Student: The target is a carrier domain-containing protein from Paenibacillaceae, possibly just one domain of it: MKPIMETVKETLSAYLSIKPEEIGDEDRLYESLGIDSAAIVSLLLELEQACGVAFDLEELTPEHLASVRSLSLTIQALKDDE

The starting binder is an antibody Fv: VH: QVQLQESGPGLVKPSETLSLTCTVSGFTSETYPVHWVRQAPGKGLEWLGVIVYGDLTGYNTPFTSRLTISVDTSKNQFSLKLSSVTAADTAVYYCARRESGSLLHWGQGTLVTVSS VL: EIVLTQSPDFQSVTPKEKVTITCRASQSIGSRLHWYQQKPDQSPKLLIKHASTLESGIPSRFSGSGSGTDFTLTINSLEAEDAATYYCQQSLGFTYTFGQGTKLEIK

Computed backbone of the complex, before any changes:
């Protein structure tokens, strides 16, 4: 089983059509990667499938979605709760 | 049964780096996540950070520039380093294992005093 | 940051009375709230997980309730060994926070 951050970067890579190596741990989803509010919903659906989690959109905060690191930590917490 | 035990120097001088280890009985991938929490004398619990599988760490915001949490799986140990310490860093330091969002398994804690 | 505010900070109580401690979150956290007991010179001990689920081995006089922002820990018929400090903790974020604590003493 591979680390969640690797799966997140692979999913972002496919979504943005860039290489995983070009995605930094601290990259901010909106400001650096250009993922706006419309795109974030479809990205979260892809991450649900890739990571095997279910997001509760009412419980997500801006901090959860701020960066690749924070998104990965959020997904890991959801997996630990299952 | 998971057991965790903290160890460290007891006394650290100001401006130096505090280094602690958390030894875990029976280290596996299910040992993660491990959290660090501290408690200054007579004060409440303060969350410091977490390490999850794949060496991904998350730190409490005031500590992001000074705190490093790591793991050495060959030694069954998690480590905490806190740089540039002051008297405000005097506390009992705990490691704890998360289960479903709660901290179920705690070490005994180790007191670190920062003093000249 | 999700701030947890406990009430009261301190309470002196008589054995066999019912005790209620509250924890209020600065935003909705669903049921992602947990309660701990800490006696002097001991590690915190998990009492209640997910707002209302009693941890194995904890006496049934302890109970938890609430969801969203307002949570309550209840001790029915307080016993002398329940003198301790109690903390709530949230797990909605990956950056956990604790309430400031509630100290219970026996009168």
């Amino acid at each position: 089983m591979k680390p969640i951050m690797e799966t997140v970067k692979e999913t972002l890579s496919a979504y943005l059509s860039i290489k995983p190596e070009e995605i930094g741990d601290e990259d901010r989803l909106y400001e650096s990667l250009g993922i706006d509010s419309a795109a974030i919903v479809s990205l979260l659906l892809e991450l649900e499938q890739a990571c095997g989690v279910a997001f509760d959109l009412e419980e997500l905060t801006p901090e959860h979605l701020a960066s690749v690191r924070s998104l990965s930590l959020t997904i890991q917490a959801l997996k630990d709760d299952e | 049964q998971v057991q965790l035990q903290e160890s460290g120097p007891g006394l650290v001088k100001p401006s130096e780096t505090l280094s602690l280890t958390c030894t875990v009985s029976g280290f596996t991938s299910e040992t993660y996540p491990v959290h660090w929490v501290r408690q200054a004398p007579g004060k409440g619990l303060e969350w410091l950070g977490v390490i999850v599988y794949g060496d991904l760490t998350g730190y409490n915001t005031p500590f992001t520039s000074r705190l490093t949490i790591s793991v050495d799986t060959s030694k069954n140990q998690f480590s905490l380093k806190l740089s540039s310490v002051t008297a405000a860093d005097t506390a009992v330091y705990y490691c704890a294992r998360r289960e479903s969002g709660s901290l179920l398994h705690w070490g005994q804690g180790t007191l670190v005093t920062v003093s000249s | 940051e999700i701030v947890l505010t406990q009430s009261p900070d301190f309470q002196s109580v008589t054995p066999k009375e019912k005790v209620t401690i509250t924890c209020r979150a600065s935003q909705s956290i669903g049921s992602r709230l947990h309660w701990y007991q800490q006696k002097p010179d001991q590690s915190p001990k998990l009492l209640i997980k997910h707002a209302s689920t009693l941890e194995s081995g904890i006496p049934s006089r302890f109970s938890g309730s609430g969801s969203g922002t307002d949570f309550t820990l209840t001790i029915n018929s307080l016993e002398a060994e329940d003198a301790a400090t109690y903390y709530c903790q949230q797990s909605l974020g990956f950056t956990y926070t604790f309430g400031q604590g509630t100290k219970l003493e026996i009168k």

Where do they meet?

Tutor: Mostly along the target's helices. All structures and binding changes here are computational predictions, not measurements. HC and LC mark the antibody's heavy and light chains, each numbered sequentially.

In CDR-H2, HC Val52 rests on target Gln76, HC Leu56 covers Met5, Arg69, Ser72 and Leu73, and HC Tyr53 reaches the target's N-terminal loop. HC Arg98 and LC Arg32 pair with the target's acidic residues, while LC Phe94 lies against its Ser70 and Leu73. Each trial is compared with the incumbent, the best design so far.

Student: What does LC Gly30 to Ser do?

Tutor: Predicted affinity is essentially unchanged, so glycine stays. This CDR-L1 position goes from grazing target Glu59 to hydrogen bonding with it, but an extra bond need not bring a net gain.

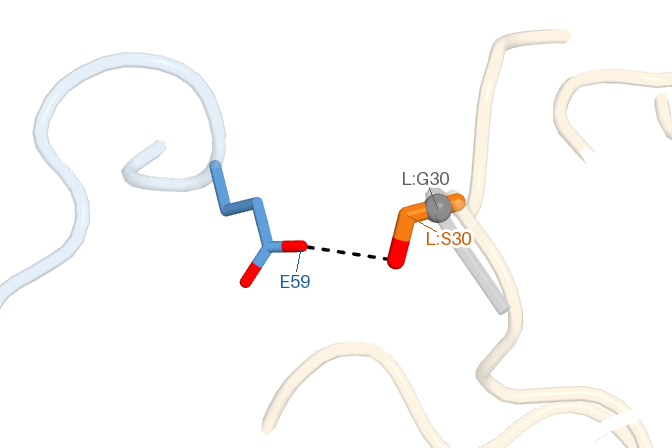
LC Gly30 to Ser beside target Glu59, with the old residue gray, the new one orange and the target blue. In every panel, a dashed line is a polar contact in that particular model; a bond that most other predictions lack is treated as absent in the text.

Student: And HC Leu56 to Phe?

Tutor: That mutation is expected to reduce affinity sharply. Leucine fits against target Met5, Arg69, Ser72 and Leu73, whereas the variant has no reliable placement. A rigid ring may be too bulky there.

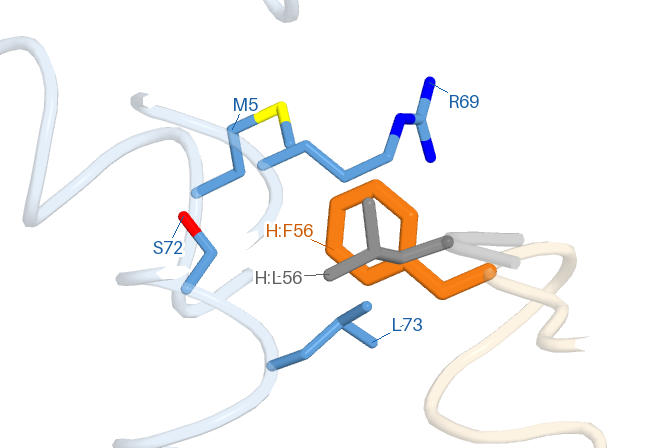
HC Leu56 to Phe, with target Met5, Arg69, Ser72 and Leu73.

Student: What about HC Arg98 to Phe, in CDR-H3?

Tutor: It is far less likely to bind, by the model. Arginine forms a salt bridge with target Asp80, which phenylalanine cannot do, and the pose becomes uncertain.

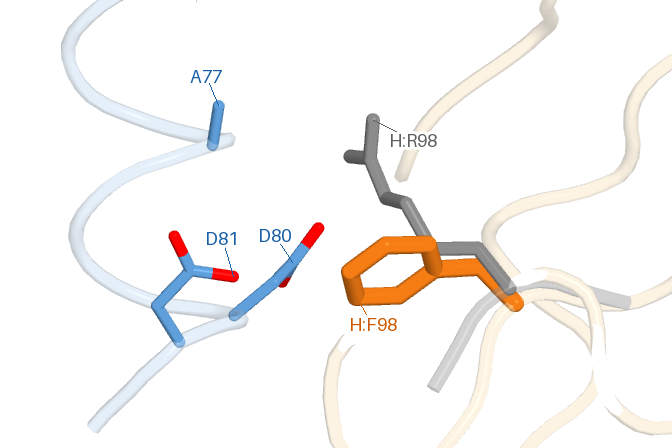
HC Arg98 to Phe, laid onto the incumbent's pose, with target Ala77, Asp80 and Asp81.

Student: How does HC Gly58 to Pro fare?

Tutor: A large reduction in affinity is expected. This CDR-H2 glycine only brushes target Leu73, yet proline leaves no dependable pose. Its ring may restrict the backbone unfavorably.

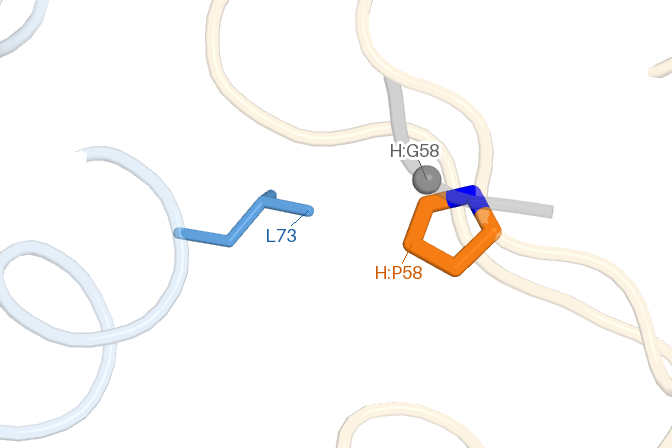
HC Gly58 to Pro, near target Leu73.

Student: And HC Gly54 to Leu, in the same loop?

Tutor: By the model, binding becomes much less likely. Glycine scarcely meets target Pro3, and the variant cannot be placed with confidence. The turn probably needs glycine's flexibility or small size.

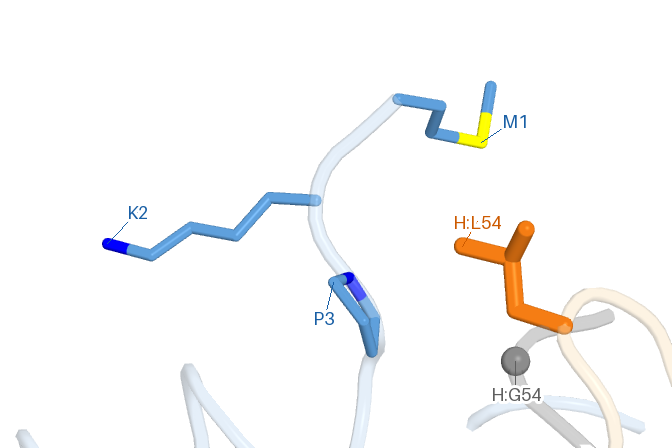
HC Gly54 to Leu, with target Met1, Lys2 and Pro3.

Student: What happens with HC Thr57 to Phe?

Tutor: It is expected to reduce affinity. This CDR-H2 threonine hydrogen bonds to target Arg69 through its own backbone. Phenylalanine could in principle do likewise, but its pose is too uncertain to tell.

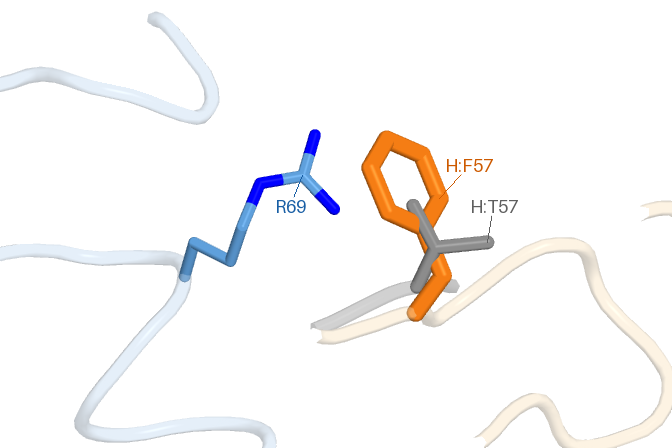
HC Thr57 to Phe, beside target Arg69.

Student: And HC Thr57 to Leu?

Tutor: That variant is much less likely to bind, by the model. No trustworthy pose shows whether the bond to target Arg69 survives. Both replacements are hydrophobic, which suggests this position prefers a polar side chain.

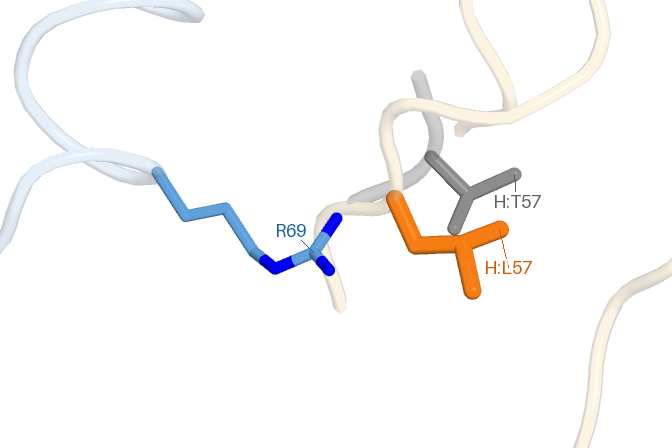
HC Thr57 to Leu, beside target Arg69.

Student: What does HC Val52 to Ala give?

Tutor: Affinity is expected to fall. Valine leans on target Gln76, and alanine may be too short to reach it, though the resulting arrangement is unclear.

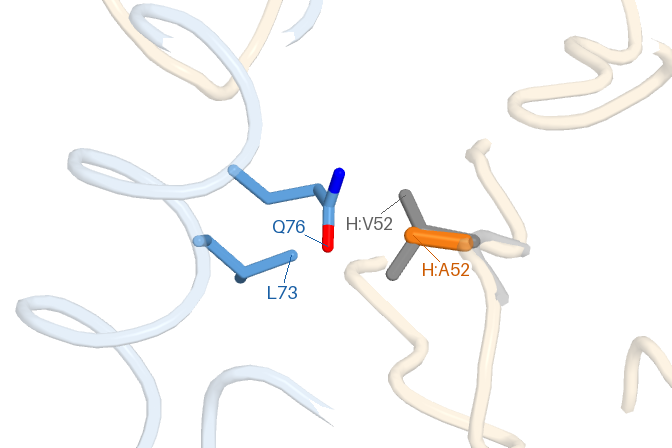
HC Val52 to Ala, with target Leu73 and Gln76.

Student: How about HC Arg98 to Asn?

Tutor: The model makes binding far less likely. The salt bridge to target Asp80 is no longer possible, and no convincing pose emerges. Since both asparagine and phenylalanine fare badly, arginine's charge and reach probably matter.

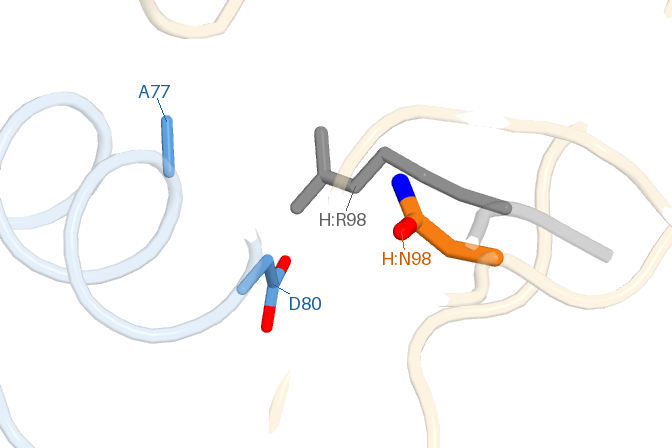
HC Arg98 to Asn, with target Ala77 and Asp80.

Student: And HC Val52 to Tyr?

Tutor: This is expected to enhance affinity, and it becomes the incumbent. Tyrosine keeps valine's contact with target Gln76 and adds Leu73, although HC Leu56 gives up target Met5 and Arg69. The broad ring plausibly covers the helix better.

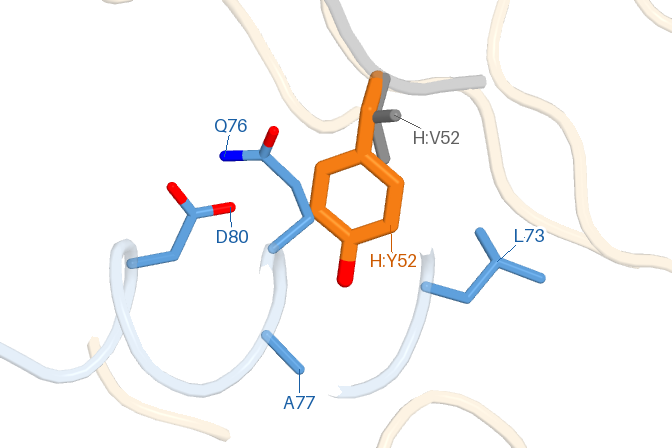
HC Val52 to Tyr, with target Leu73, Gln76, Ala77 and Asp80.

Student: With HC Tyr52 in place, what does HC Thr57 to Leu do?

Tutor: It is again expected to reduce affinity greatly. Threonine now bonds to target Arg69 through both backbone and side chain. Leucine lacks the hydroxyl, and its complex cannot be predicted reliably.

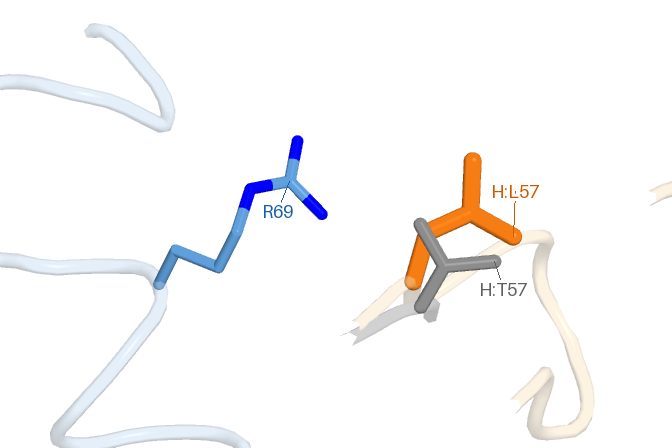
HC Thr57 to Leu in the HC Tyr52 design, beside target Arg69.

Student: What about LC Leu92 to Val, in CDR-L3?

Tutor: It is about as likely to bind, by the model, so leucine stays. Packing against target Glu59 gives way to a faint touch on His64. Meanwhile HC Tyr53 gains a hydrogen bond to the backbone of target Met1, so the changes may offset each other.

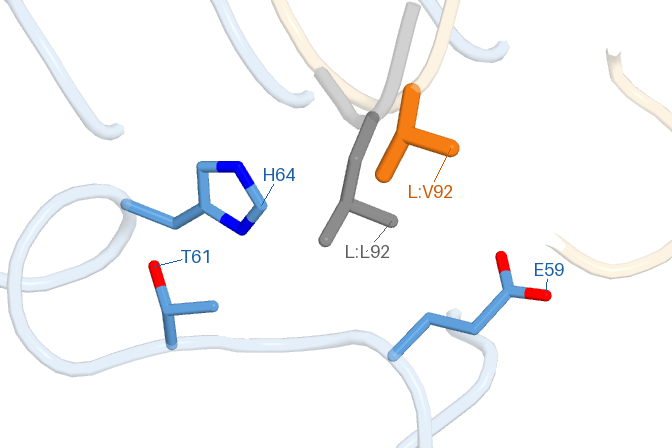
LC Leu92 to Val, with target Glu59, Thr61 and His64.

Student: And HC Tyr52 to Ile?

Tutor: A steep drop in affinity is expected. Tyrosine spans target Leu73 and Gln76, while isoleucine yields no credible pose. Being hydrophobic is apparently not enough without tyrosine's shape and reach.

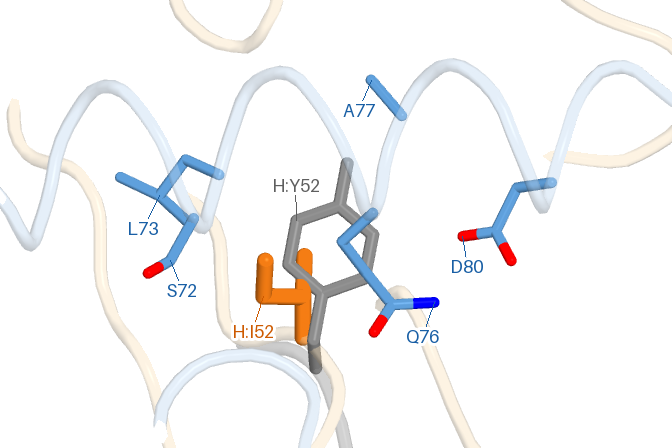
HC Tyr52 to Ile, laid onto the incumbent's pose, with target Ser72, Leu73, Gln76, Ala77 and Asp80.

Student: How does HC Leu56 to Gln come out?

Tutor: It is far less likely to bind, by the model. Leucine sits against target Ser72 and Leu73, and with glutamine the placement is doubtful. Taken with the phenylalanine trial, this suggests a need for a moderately sized nonpolar side chain.

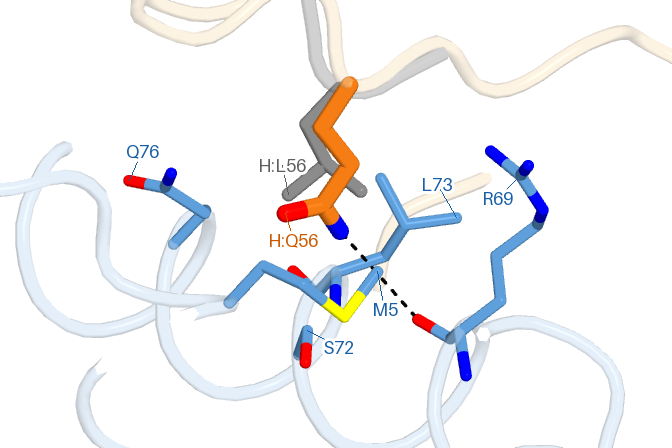
HC Leu56 to Gln, with target Met5, Arg69, Ser72, Leu73 and Gln76.

Student: And HC Thr57 to Lys?

Tutor: Expected affinity holds about level, and the incumbent keeps threonine. Lysine retains the backbone bond to target Arg69 and loses the side-chain one. The hydroxyl therefore looks dispensable, and leucine and phenylalanine more likely suffer from being hydrophobic.

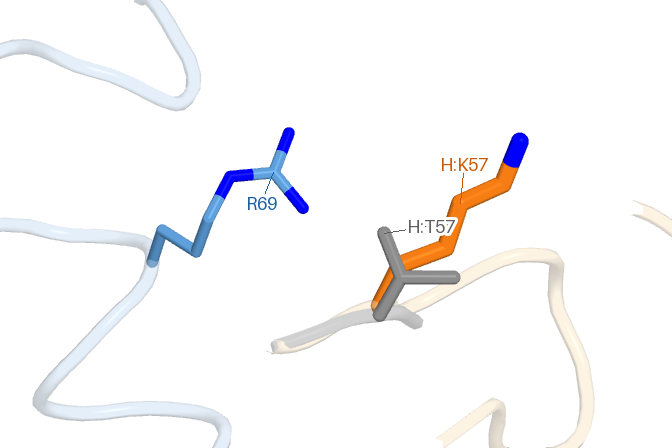
HC Thr57 to Lys, beside target Arg69.

Student: What does HC Pro33 to Asn do, in CDR-H1?

Tutor: It makes binding more likely, by the model, and is carried forward. Proline presses on target Asp80, which asparagine only skims. Elsewhere, HC Tyr53 gains the bond to target Met1's backbone and LC Phe94 picks up target His64, while HC Arg98 loses its salt bridge to Asp80. The benefit may come from this wider adjustment, since the local contact does not explain it.

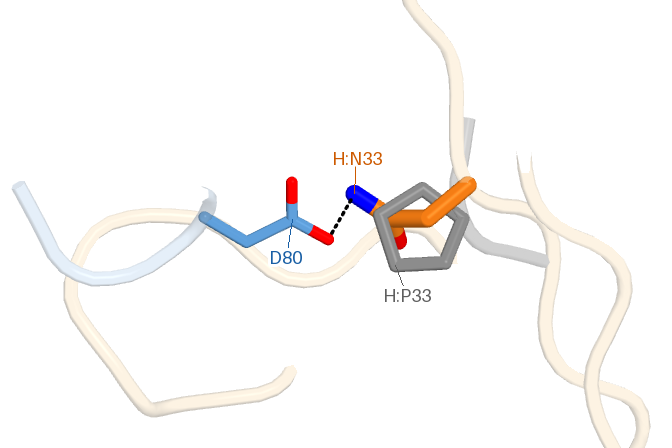
HC Pro33 to Asn, beside target Asp80.

Student: And LC Phe94 to Leu?

Tutor: That is expected to enhance affinity greatly, and the mutation is kept. In CDR-L3, both side chains contact target Glu63, His64, Ser70 and Leu73, so the contacts alone do not explain the gain. The smaller, more flexible leucine may fit that surface more comfortably.

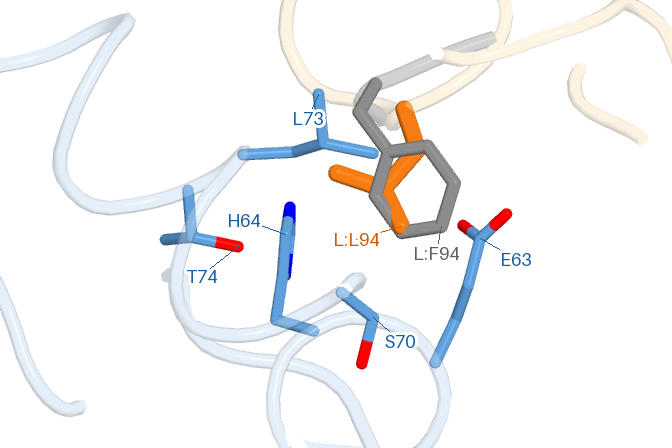
LC Phe94 to Leu, with target Glu63, His64, Ser70, Leu73 and Thr74.

Student: Which design is best overall?

Tutor: The one combining HC Val52 to Tyr, HC Pro33 to Asn and LC Phe94 to Leu: VH: QVQLQESGPGLVKPSETLSLTCTVSGFTSETYNVHWVRQAPGKGLEWLGVIYYGDLTGYNTPFTSRLTISVDTSKNQFSLKLSSVTAADTAVYYCARRESGSLLHWGQGTLVTVSS VL: EIVLTQSPDFQSVTPKEKVTITCRASQSIGSRLHWYQQKPDQSPKLLIKHASTLESGIPSRFSGSGSGTDFTLTINSLEAEDAATYYCQQSLGLTYTFGQGTKLEIK

By the model, it is far more likely to bind than the start, and its interface is predicted with confidence. Here HC Asn33 hydrogen bonds to target Asp80, while HC Arg98 rests on target Ala77 and forms a salt bridge with Asp81.

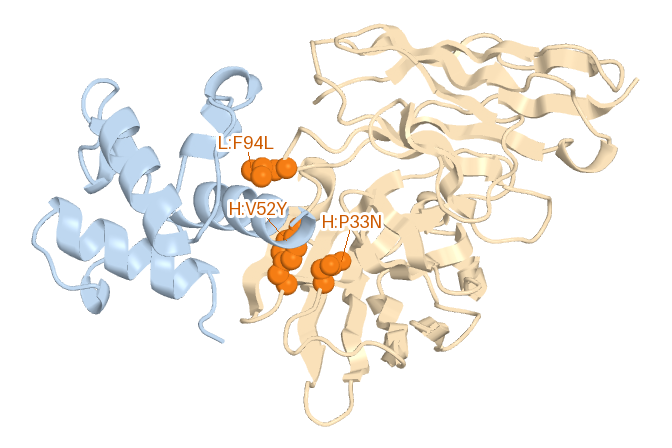
The final complex, with the target pale blue, the binder pale orange and side chains that differ from the start as orange spheres.

Student: So what does this target want from a binder?

Tutor: The predictions favor well-fitted packing around target Leu73, using tyrosine at HC 52 and leucines at HC 56 and LC 94. They also favor charged or polar partners for the target's acids: HC Arg98 for Asp81, LC Arg32 for Glu59 and Asp81, and HC Asn33 for Asp80. HC 57 suits a polar residue, threonine or lysine, whose backbone bonds to target Arg69. HC Tyr53 holds the target's N-terminal loop, though no trial tests it or LC Arg32.

The predictions argue against replacing HC Arg98, putting leucine at HC 54 or proline at HC 58, or using aliphatic residues at HC 52 and hydrophobic ones at HC 57. At HC 56 they disfavor glutamine, and both there and at LC 94 they strongly prefer leucine to phenylalanine.